Researcher: The target is a response regulator from Alphaproteobacteria, possibly just one domain of it, and the binder is a nanobody.

Target sequence: MAKILLVEDDPRIASFVTRGLKAEGHMLDIAGNGQTAMAMMRKADYPLVILDRMLPDFDGVTVCRQMRSENITARVLMLTARDA

Starting nanobody: QVQLVESGGGLVQAGDSLTLSCAASGRTFSLYTMGWFRQHPGKEREFVASIAWVLEETYYADSVKGRFTISRDDVKNMVYLQMNSLKPEDTAVYYCAASRSYPSSPSAEFFDYWGQGTQVTVSS

Predicted complex (target, then binder):
């Protein structure tokens, strides 16, 4: 059982991912934008961050770069757009 | 352009019950984590209770667990805080708040929208 951070602003996607992860026994926090995600990561250790590319304030890649610049070593699973 | 308006505060005696209400306008809050915070004189706002949009999971501060119940009515865009067995230390201004985030350790910085507050005073 691990505490996962989901960074996702679409509530339907967040609900789908949350239901799946909780069925597998994981604890989950949700950040609705990149700025809040960084604030949460500064306050708690997340071994895994699931990160949407399309956030209201940042590209998810920008969040990932900021994580590394602050020495936040969580593993990142990027949610990519299906269009590509 | 989101407004939250609290109501239902007042003066009660220790041991009484009180229900706070929060009305949302400007948008539907069925997709928000809703919460209650309170502020004692001279102190920062402290977390009281929250209810997520996801699975409607609820969280409570230890000081109110078992006495307070948060609920939501997403059709009416209302959030309620049922406060039972009130104590003088529950005296505070109570704020309704909303967030698109769902932190397991809620703090005021994670909430985006705030009401103006309603006073609850519990006399001994």
């Amino acid at each position: 059982m691990a505490k996962i951070l989901l960074v996702e602003d679409d509530p339907r996607i967040a609900s789908f991912v949350t239901r799946g992860l909780k069925a597998e026994g994981h604890m989950l926090d949700i950040a609705g934008n990149g700025q809040t995600a960084m604030a949460m990561m500064r306050k708690a250790d997340y071994p895994l961050v699931i990160l949407d590319r399309m956030l209201p304030d940042f590209d998810g890649v920008t969040v990932c770069r900021q994580m590394r610049s602050e020495n936040i070593t969580a593993r990142v699973l990027m949610l990519t757009a299906r269009d590509a | 352009q989101v407004q939250l308006v609290e109501s239902g505060g007042g003066l009660v005696q220790a041991g009484d019950s009180l229900t706070l209400s929060c009305a949302a306008s400007g948008r539907t809050f069925s997709l928000y984590t809703m919460g209650w915070f309170r502020q004692h004189p001279g102190k920062e706002r402290e977390f009281v209770a929250s209810i997520a949009w996801v699975l409607e999971e609820t969280y409570y501060a230890d000081s109110v667990k078992g006495r307070f119940t948060i609920s939501r009515d997403d059709v009416k865009n209302m959030v309620y805080l049922q406060m039972n067995s009130l104590k003088p230390e529950d005296t505070a201004v109570y704020y309704c708040a909303a967030s698109r985030s769902y932190p397991s350790s809620p703090s005021a910085e994670f909430f985006d929208y705030w009401g103006q507050g309603t006073q609850v005073t519990v006399s001994s």

Where is the site?

Modeller: It spans a target helix carrying P11 to K22, a strand carrying D29 to A31, and another helix carrying T36 to K43, plus nearby K3, D9 and G32. Nanobody numbering is sequential, not an antibody scheme. All structures and binding effects here are computed rather than measured. Each design is compared with the reference, the best so far, initially the starting nanobody.

Researcher: What does S101I do, in the nanobody's CDR3?

Modeller: The predicted effect is negative. S101 hydrogen-bonds to the backbone of target G32, and with isoleucine the complex cannot be modelled reliably. Losing the hydroxyl or adding branched bulk could be responsible.

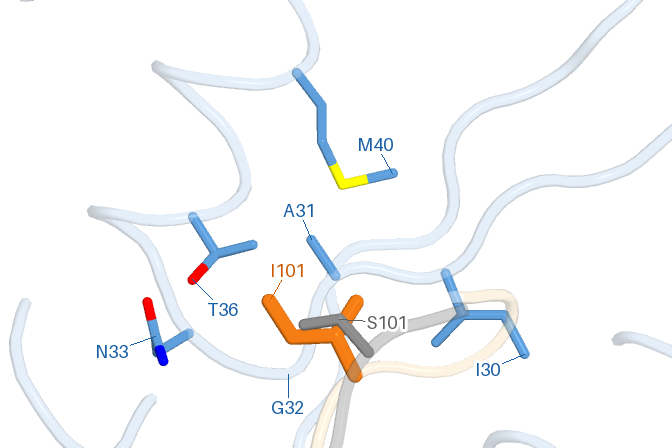
S101I overlaid on the reference pose near target A31 and G32, with the old side chain gray, the new one orange and target residues blue. Dashes in these pictures mark polar contacts in a single prediction; only those that persist from model to model count as bonds in the text.

Researcher: And E57L, in CDR2?

Modeller: Its predicted effect is strongly positive, making this the reference. The salt bridge to target K22 gives way to leucine resting against that lysine, whose long stem is nonpolar. Binder L55 also reaches K22, and binder W53 gains a hydrogen bond to the target's P11 backbone, so CDR2 may be seated better overall.

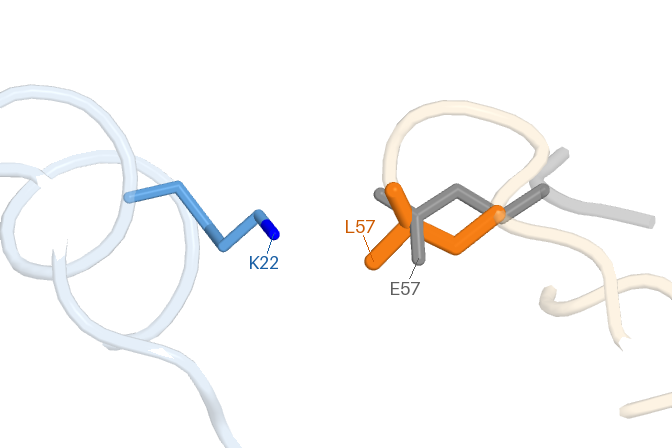
E57L beside target K22.

Researcher: How about L31I+L55R, in CDR1 and CDR2?

Modeller: The predicted effect is strongly negative. In the reference, binder L31 touches target P11, and L55 lies against target R19 and K22. The variant has no dependable placement. Arginine could be repelled by those positive residues, but the two substitutions aren't separated.

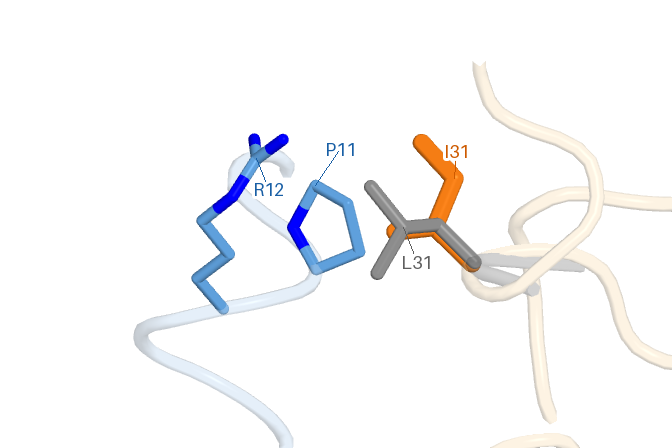
L31I overlaid on the reference pose near target P11 and R12.

Researcher: What about L55M+R100E, in CDR2 and CDR3?

Modeller: A large negative effect is predicted, with the binding arrangement left uncertain. Methionine keeps position 55 nonpolar beside target R19 and K22, while R100 only grazes target P11 and G32. The charge reversal might matter near target D9, but the contacts don't settle it.

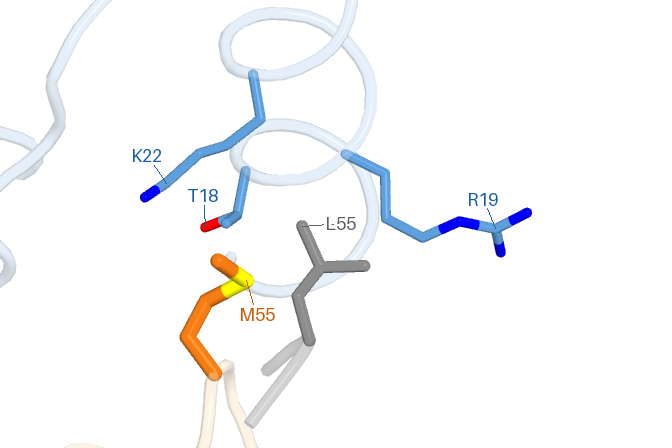
L55M near target T18, R19 and K22.

Researcher: And V54Q+R100L, in the same loops?

Modeller: That pair is strongly negative in the prediction. V54 sits against target S15 and T18, where longer, polar glutamine may fit poorly, and leucine removes the charge at binder position 100. No trustworthy complex emerges to show which matters.

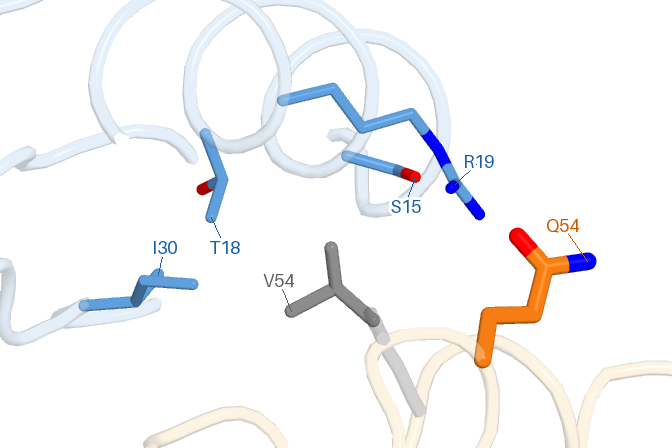
V54Q overlaid on the reference pose near target S15 and T18.

Researcher: What happens with F110R, in CDR3?

Modeller: The predicted effect is negative, and large. The phenylalanine covers target A39, M40 and K43, whereas the arginine variant finds no convincing position. A positive group probably suits this largely nonpolar patch poorly, especially beside a lysine.

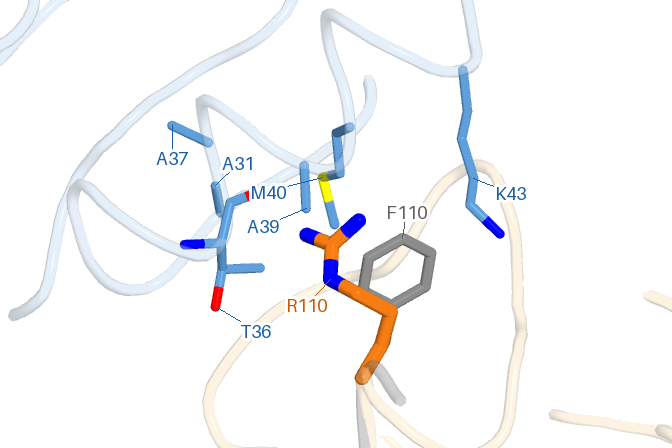
F110R overlaid on the reference pose near target A39, M40 and K43.

Researcher: And Y102R+F110A, both in CDR3?

Modeller: Here the prediction is strongly negative, with no reliable complex. Y102 lies against target I30 and pairs with it backbone to backbone, while F110 covers the target's A39 and M40. Both rings go at once, so neither substitution can take the blame alone.

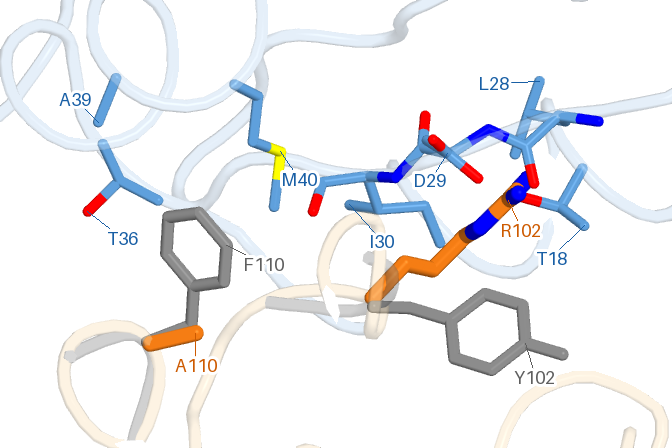
Y102R+F110A overlaid on the reference pose near target I30, A39 and M40.

Researcher: How does S99T+Y102F fare, also in CDR3?

Modeller: The predicted effect is positive, and both substitutions join E57L in the reference. Position 99 has no consistent target contact before or after. F102 keeps the backbone pairing and packing with target I30, so the tyrosine hydroxyl seems dispensable. Binder Y59 gains a hydrogen bond to target D29, though which substitution helps is unclear.

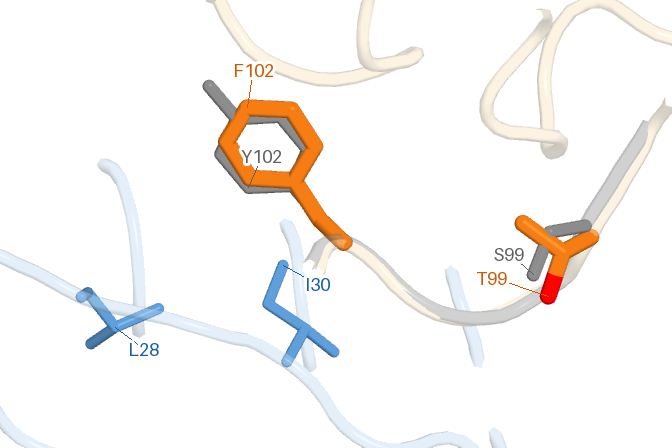
S99T+Y102F, with target L28 and I30.

Researcher: What about L31G+L57E+P103T+F110G, across all three loops?

Modeller: The combined predicted effect is strongly negative. G31 only brushes target P11, where leucine met P11 and R12, and G110 gives up the target's A39, M40 and K43. E57 restores the salt bridge to target K22, and T103 keeps proline's contact with target M40 while hydrogen-bonding to D29. However, binder Y59 and S104 lose hydrogen bonds to D29, and L55 leaves K22. The lost packing plausibly outweighs the gains.

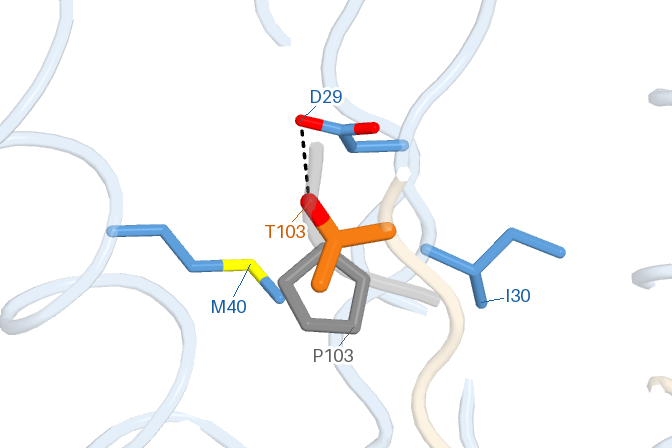
P103T near target D29, I30 and M40.

Researcher: And L31V+F102N+P103R+S104N, in CDR1 and CDR3?

Modeller: It has a large negative predicted effect and no credible placement. Besides shortening L31 at target P11 and R12, it rewrites the stretch where F102 meets target I30, P103 meets M40, and S104 hydrogen-bonds to K3 and D29. That stretch may no longer follow the target strand.

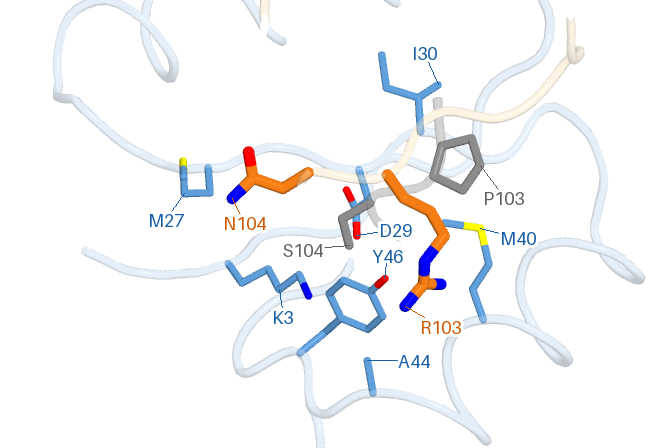
P103R+S104N near target K3, D29, I30 and M40.

Researcher: What does W53F do, in CDR2?

Modeller: The predicted effect is strongly negative. Phenylalanine retains target P11 and I30 and adds A14, but lacks the ring NH for hydrogen-bonding to P11's backbone. Elsewhere, binder L55 leaves target K22, Y59 loses target D29, and R100 trades target P11 for a hydrogen bond to D9's backbone. In this background, tryptophan may support the surrounding contacts.

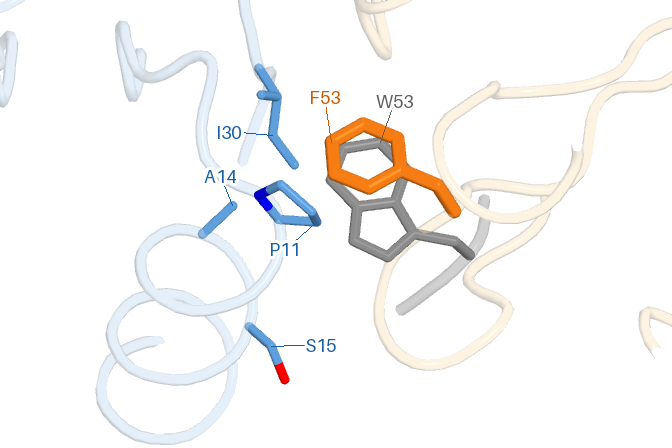
W53F near target P11, A14 and I30.

Researcher: And F102K+S104K, in CDR3?

Modeller: The prediction shows a large negative effect, and the complex is unresolved. Long, positive side chains replace the ring against target I30 and the serine bonded to target K3 and D29. Crowding or repulsion from K3 is plausible.

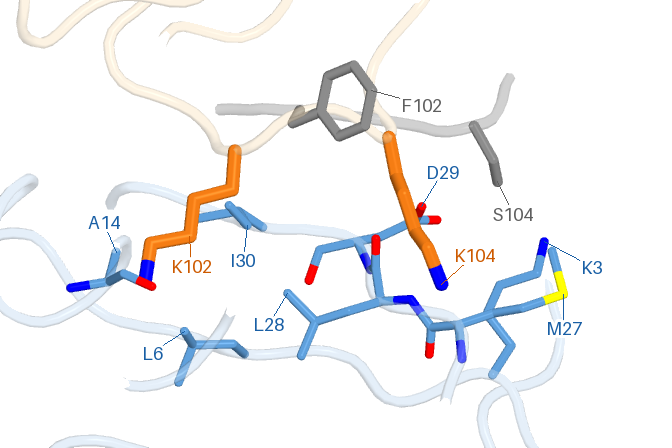
F102K+S104K overlaid on the reference pose near target K3, D29 and I30.

Researcher: What about W53F+L57E+F102S+F110Y, in CDR2 and CDR3?

Modeller: Together their predicted effect is positive, and all four enter the reference. F53 touches target P11 and A14, giving up I30 and the hydrogen bond, and E57 regains its salt bridge with target K22. S102 preserves both backbone pairing and packing with target I30, so no ring is required there. Y110 covers target T36, A39 and M40 but drops K43. Binder S101 gains target A31, while binder L55, Y59 and P103 lose hold on K22, D29 and M40, respectively.

W53F alone is unfavorable in the predictions, and L57E undoes an earlier gain, so context seems to matter. The contacts don't single out a cause.

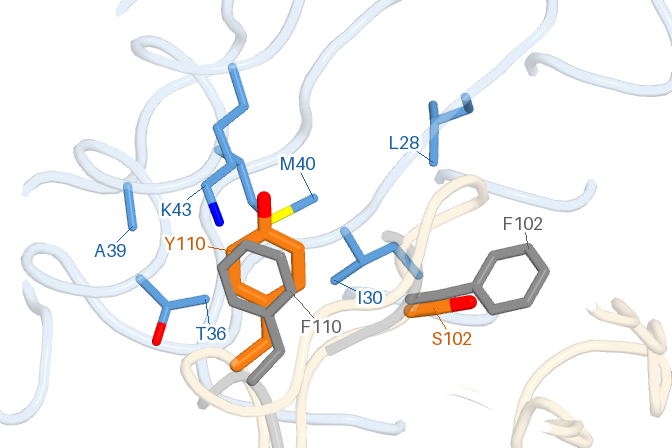
F102S+F110Y near target I30, T36, A39 and M40.

Researcher: How does S102R do, in CDR3?

Modeller: Strongly negative is the predicted effect. Arginine keeps the contacts with target I30 and adds a hydrogen bond to the target's L28 backbone, but brings its charge close to target K22. Binder S107 also loses its hydrogen bond to target K43. Repulsion probably costs more than the added bond provides.

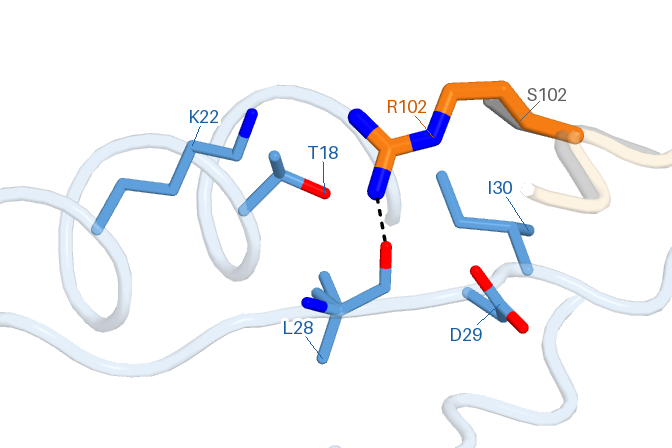
S102R near target K22, L28 and I30.

Researcher: And S101N+S102R+P103R+S104K, along CDR3?

Modeller: The effect is predicted to be strongly negative, without a dependable complex. This replaces the serines holding target K3 and D29 through G32, plus a proline now only lightly engaged. It includes the already unfavorable S102R and adds more positive charge, though individual contributions are unknown.

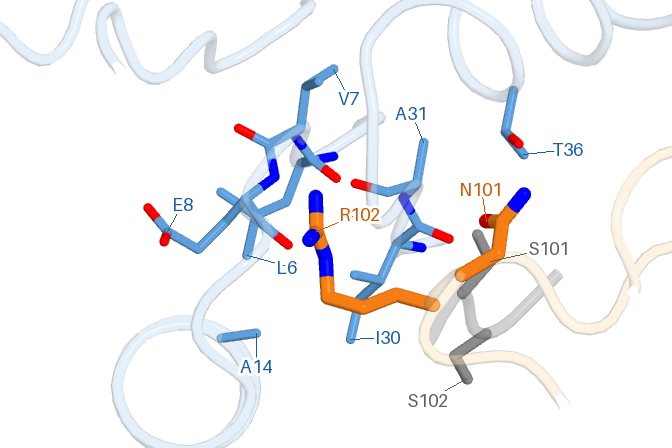
S101N+S102R overlaid on the reference pose near target I30 and A31.

Researcher: What about F53E+S102T, in CDR2 and CDR3?

Modeller: Its predicted effect is negative by a wide margin. T102 keeps serine's contacts with target I30, but E53 abandons target P11 and A14, and binder V54 loses target S15 and T18. Binder L55, R100 and P103 gain contacts with target T18, D9 and M40, respectively. A charge replacing the ring on a nonpolar patch is the likelier problem, though it isn't isolated.

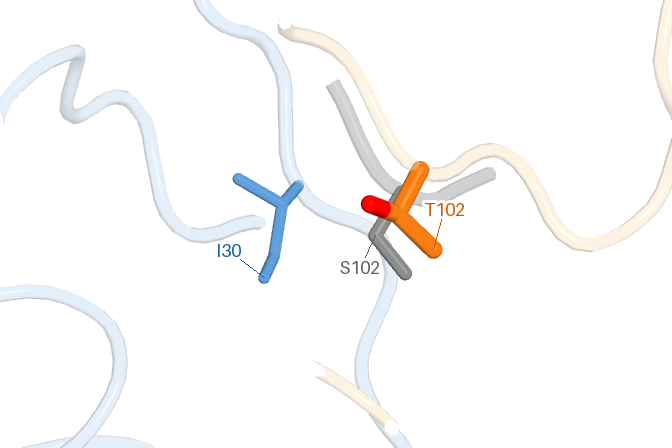
S102T beside target I30.

Researcher: And S104R, in CDR3?

Modeller: A strongly negative effect is predicted. Arginine keeps the backbone hydrogen bond to target D29, forms a salt bridge with it, and touches target K3 and M27, while binder P103 regains target M40. But serine's side-chain hydrogen bonds go, and the new charge sits near K3. A small hydroxyl seems better suited to neighboring opposite charges.

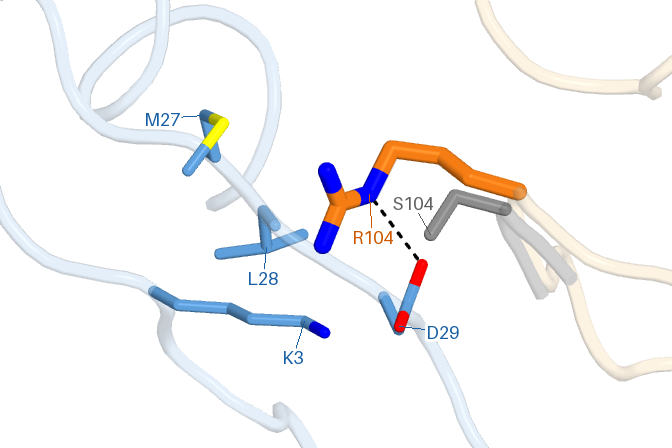
S104R near target K3, M27 and D29.

Researcher: What does R100L do by itself, in CDR3?

Modeller: The predicted effect is negative. Arginine rests against target P11, whereas leucine only skims target D9, P11, I30 and G32. Binder L31 gains target R12 and F53 gains target I30, apparently without compensating. Arginine's reach, or its charge near D9, may be useful.

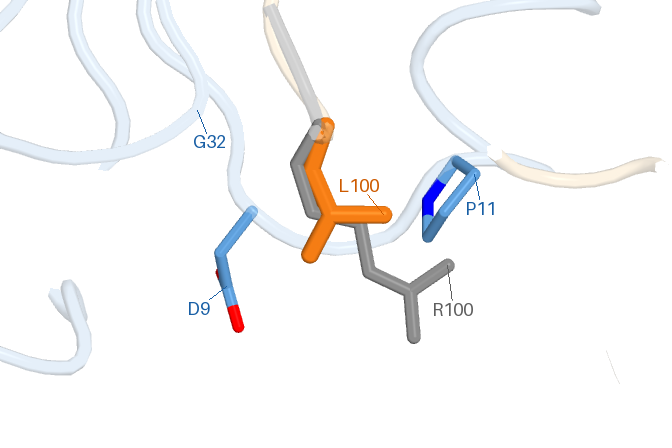
R100L near target D9, P11 and G32.

Researcher: And F53W+L55G+T99S+S102Y, in CDR2 and CDR3?

Modeller: The predicted effect is strongly negative, with no reliable placement. Three substitutions restore starting residues, enlarging the side chains at target P11 and I30 and reverting non-contacting position 99. L55G removes the side chain against target R19. That loss could matter, as could the returning rings in this changed background.

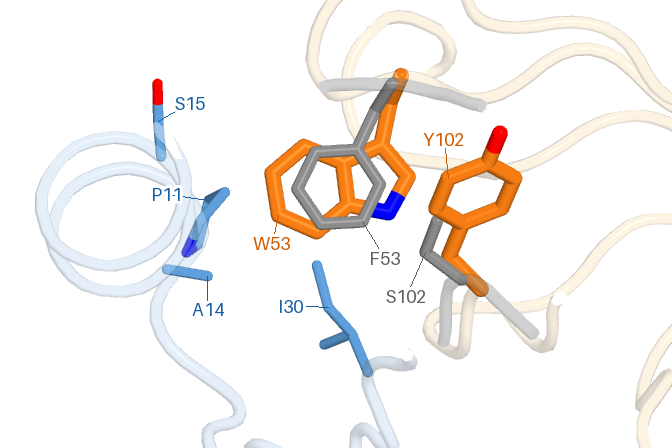
F53W+S102Y overlaid near target P11, A14 and I30.

Researcher: Which design is best overall?

Modeller: The one carrying W53F+S99T+Y102S+F110Y relative to the start, with position 57 back to glutamate. Its predicted effect against the start is strongly positive, although the modelled interface is only moderately confident.

Final nanobody: QVQLVESGGGLVQAGDSLTLSCAASGRTFSLYTMGWFRQHPGKEREFVASIAFVLEETYYADSVKGRFTISRDDVKNMVYLQMNSLKPEDTAVYYCAATRSSPSSPSAEYFDYWGQGTQVTVSS

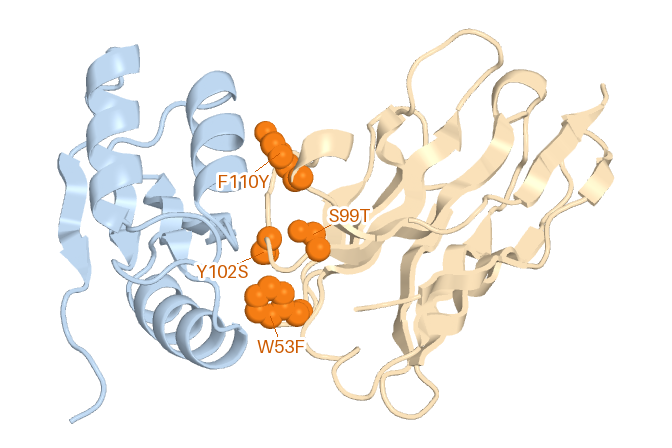
The whole final complex, with the target pale blue, the nanobody pale orange and side chains that differ from the start as orange spheres.

Researcher: So what does this target want from a binder?

Modeller: The predictions favor a CDR3 that follows the target strand, pairing the backbone of binder position 102 with target I30. Serine, phenylalanine and tyrosine each manage that in some background. Small hydroxyl side chains suit binder 101, at target G32, and 104, at K3 and D29. An aromatic at binder 110 covers target A39 and M40, while binder S107 and E109 engage K43.

On the other helix, they favor an aromatic at binder 53 against target P11, flanked by binder L31 and R100, with nonpolar V54 and L55 along the target's S15, T18 and R19. Binder 57 can meet target K22 with leucine or glutamate. The choices at 53 and 57 appear to depend on the rest of the design.

They disfavor stripping away that nonpolar cover, putting isoleucine at 101, or placing arginine at binder 102, 104 or 110 near the target's lysines, even where it adds a hydrogen bond or salt bridge.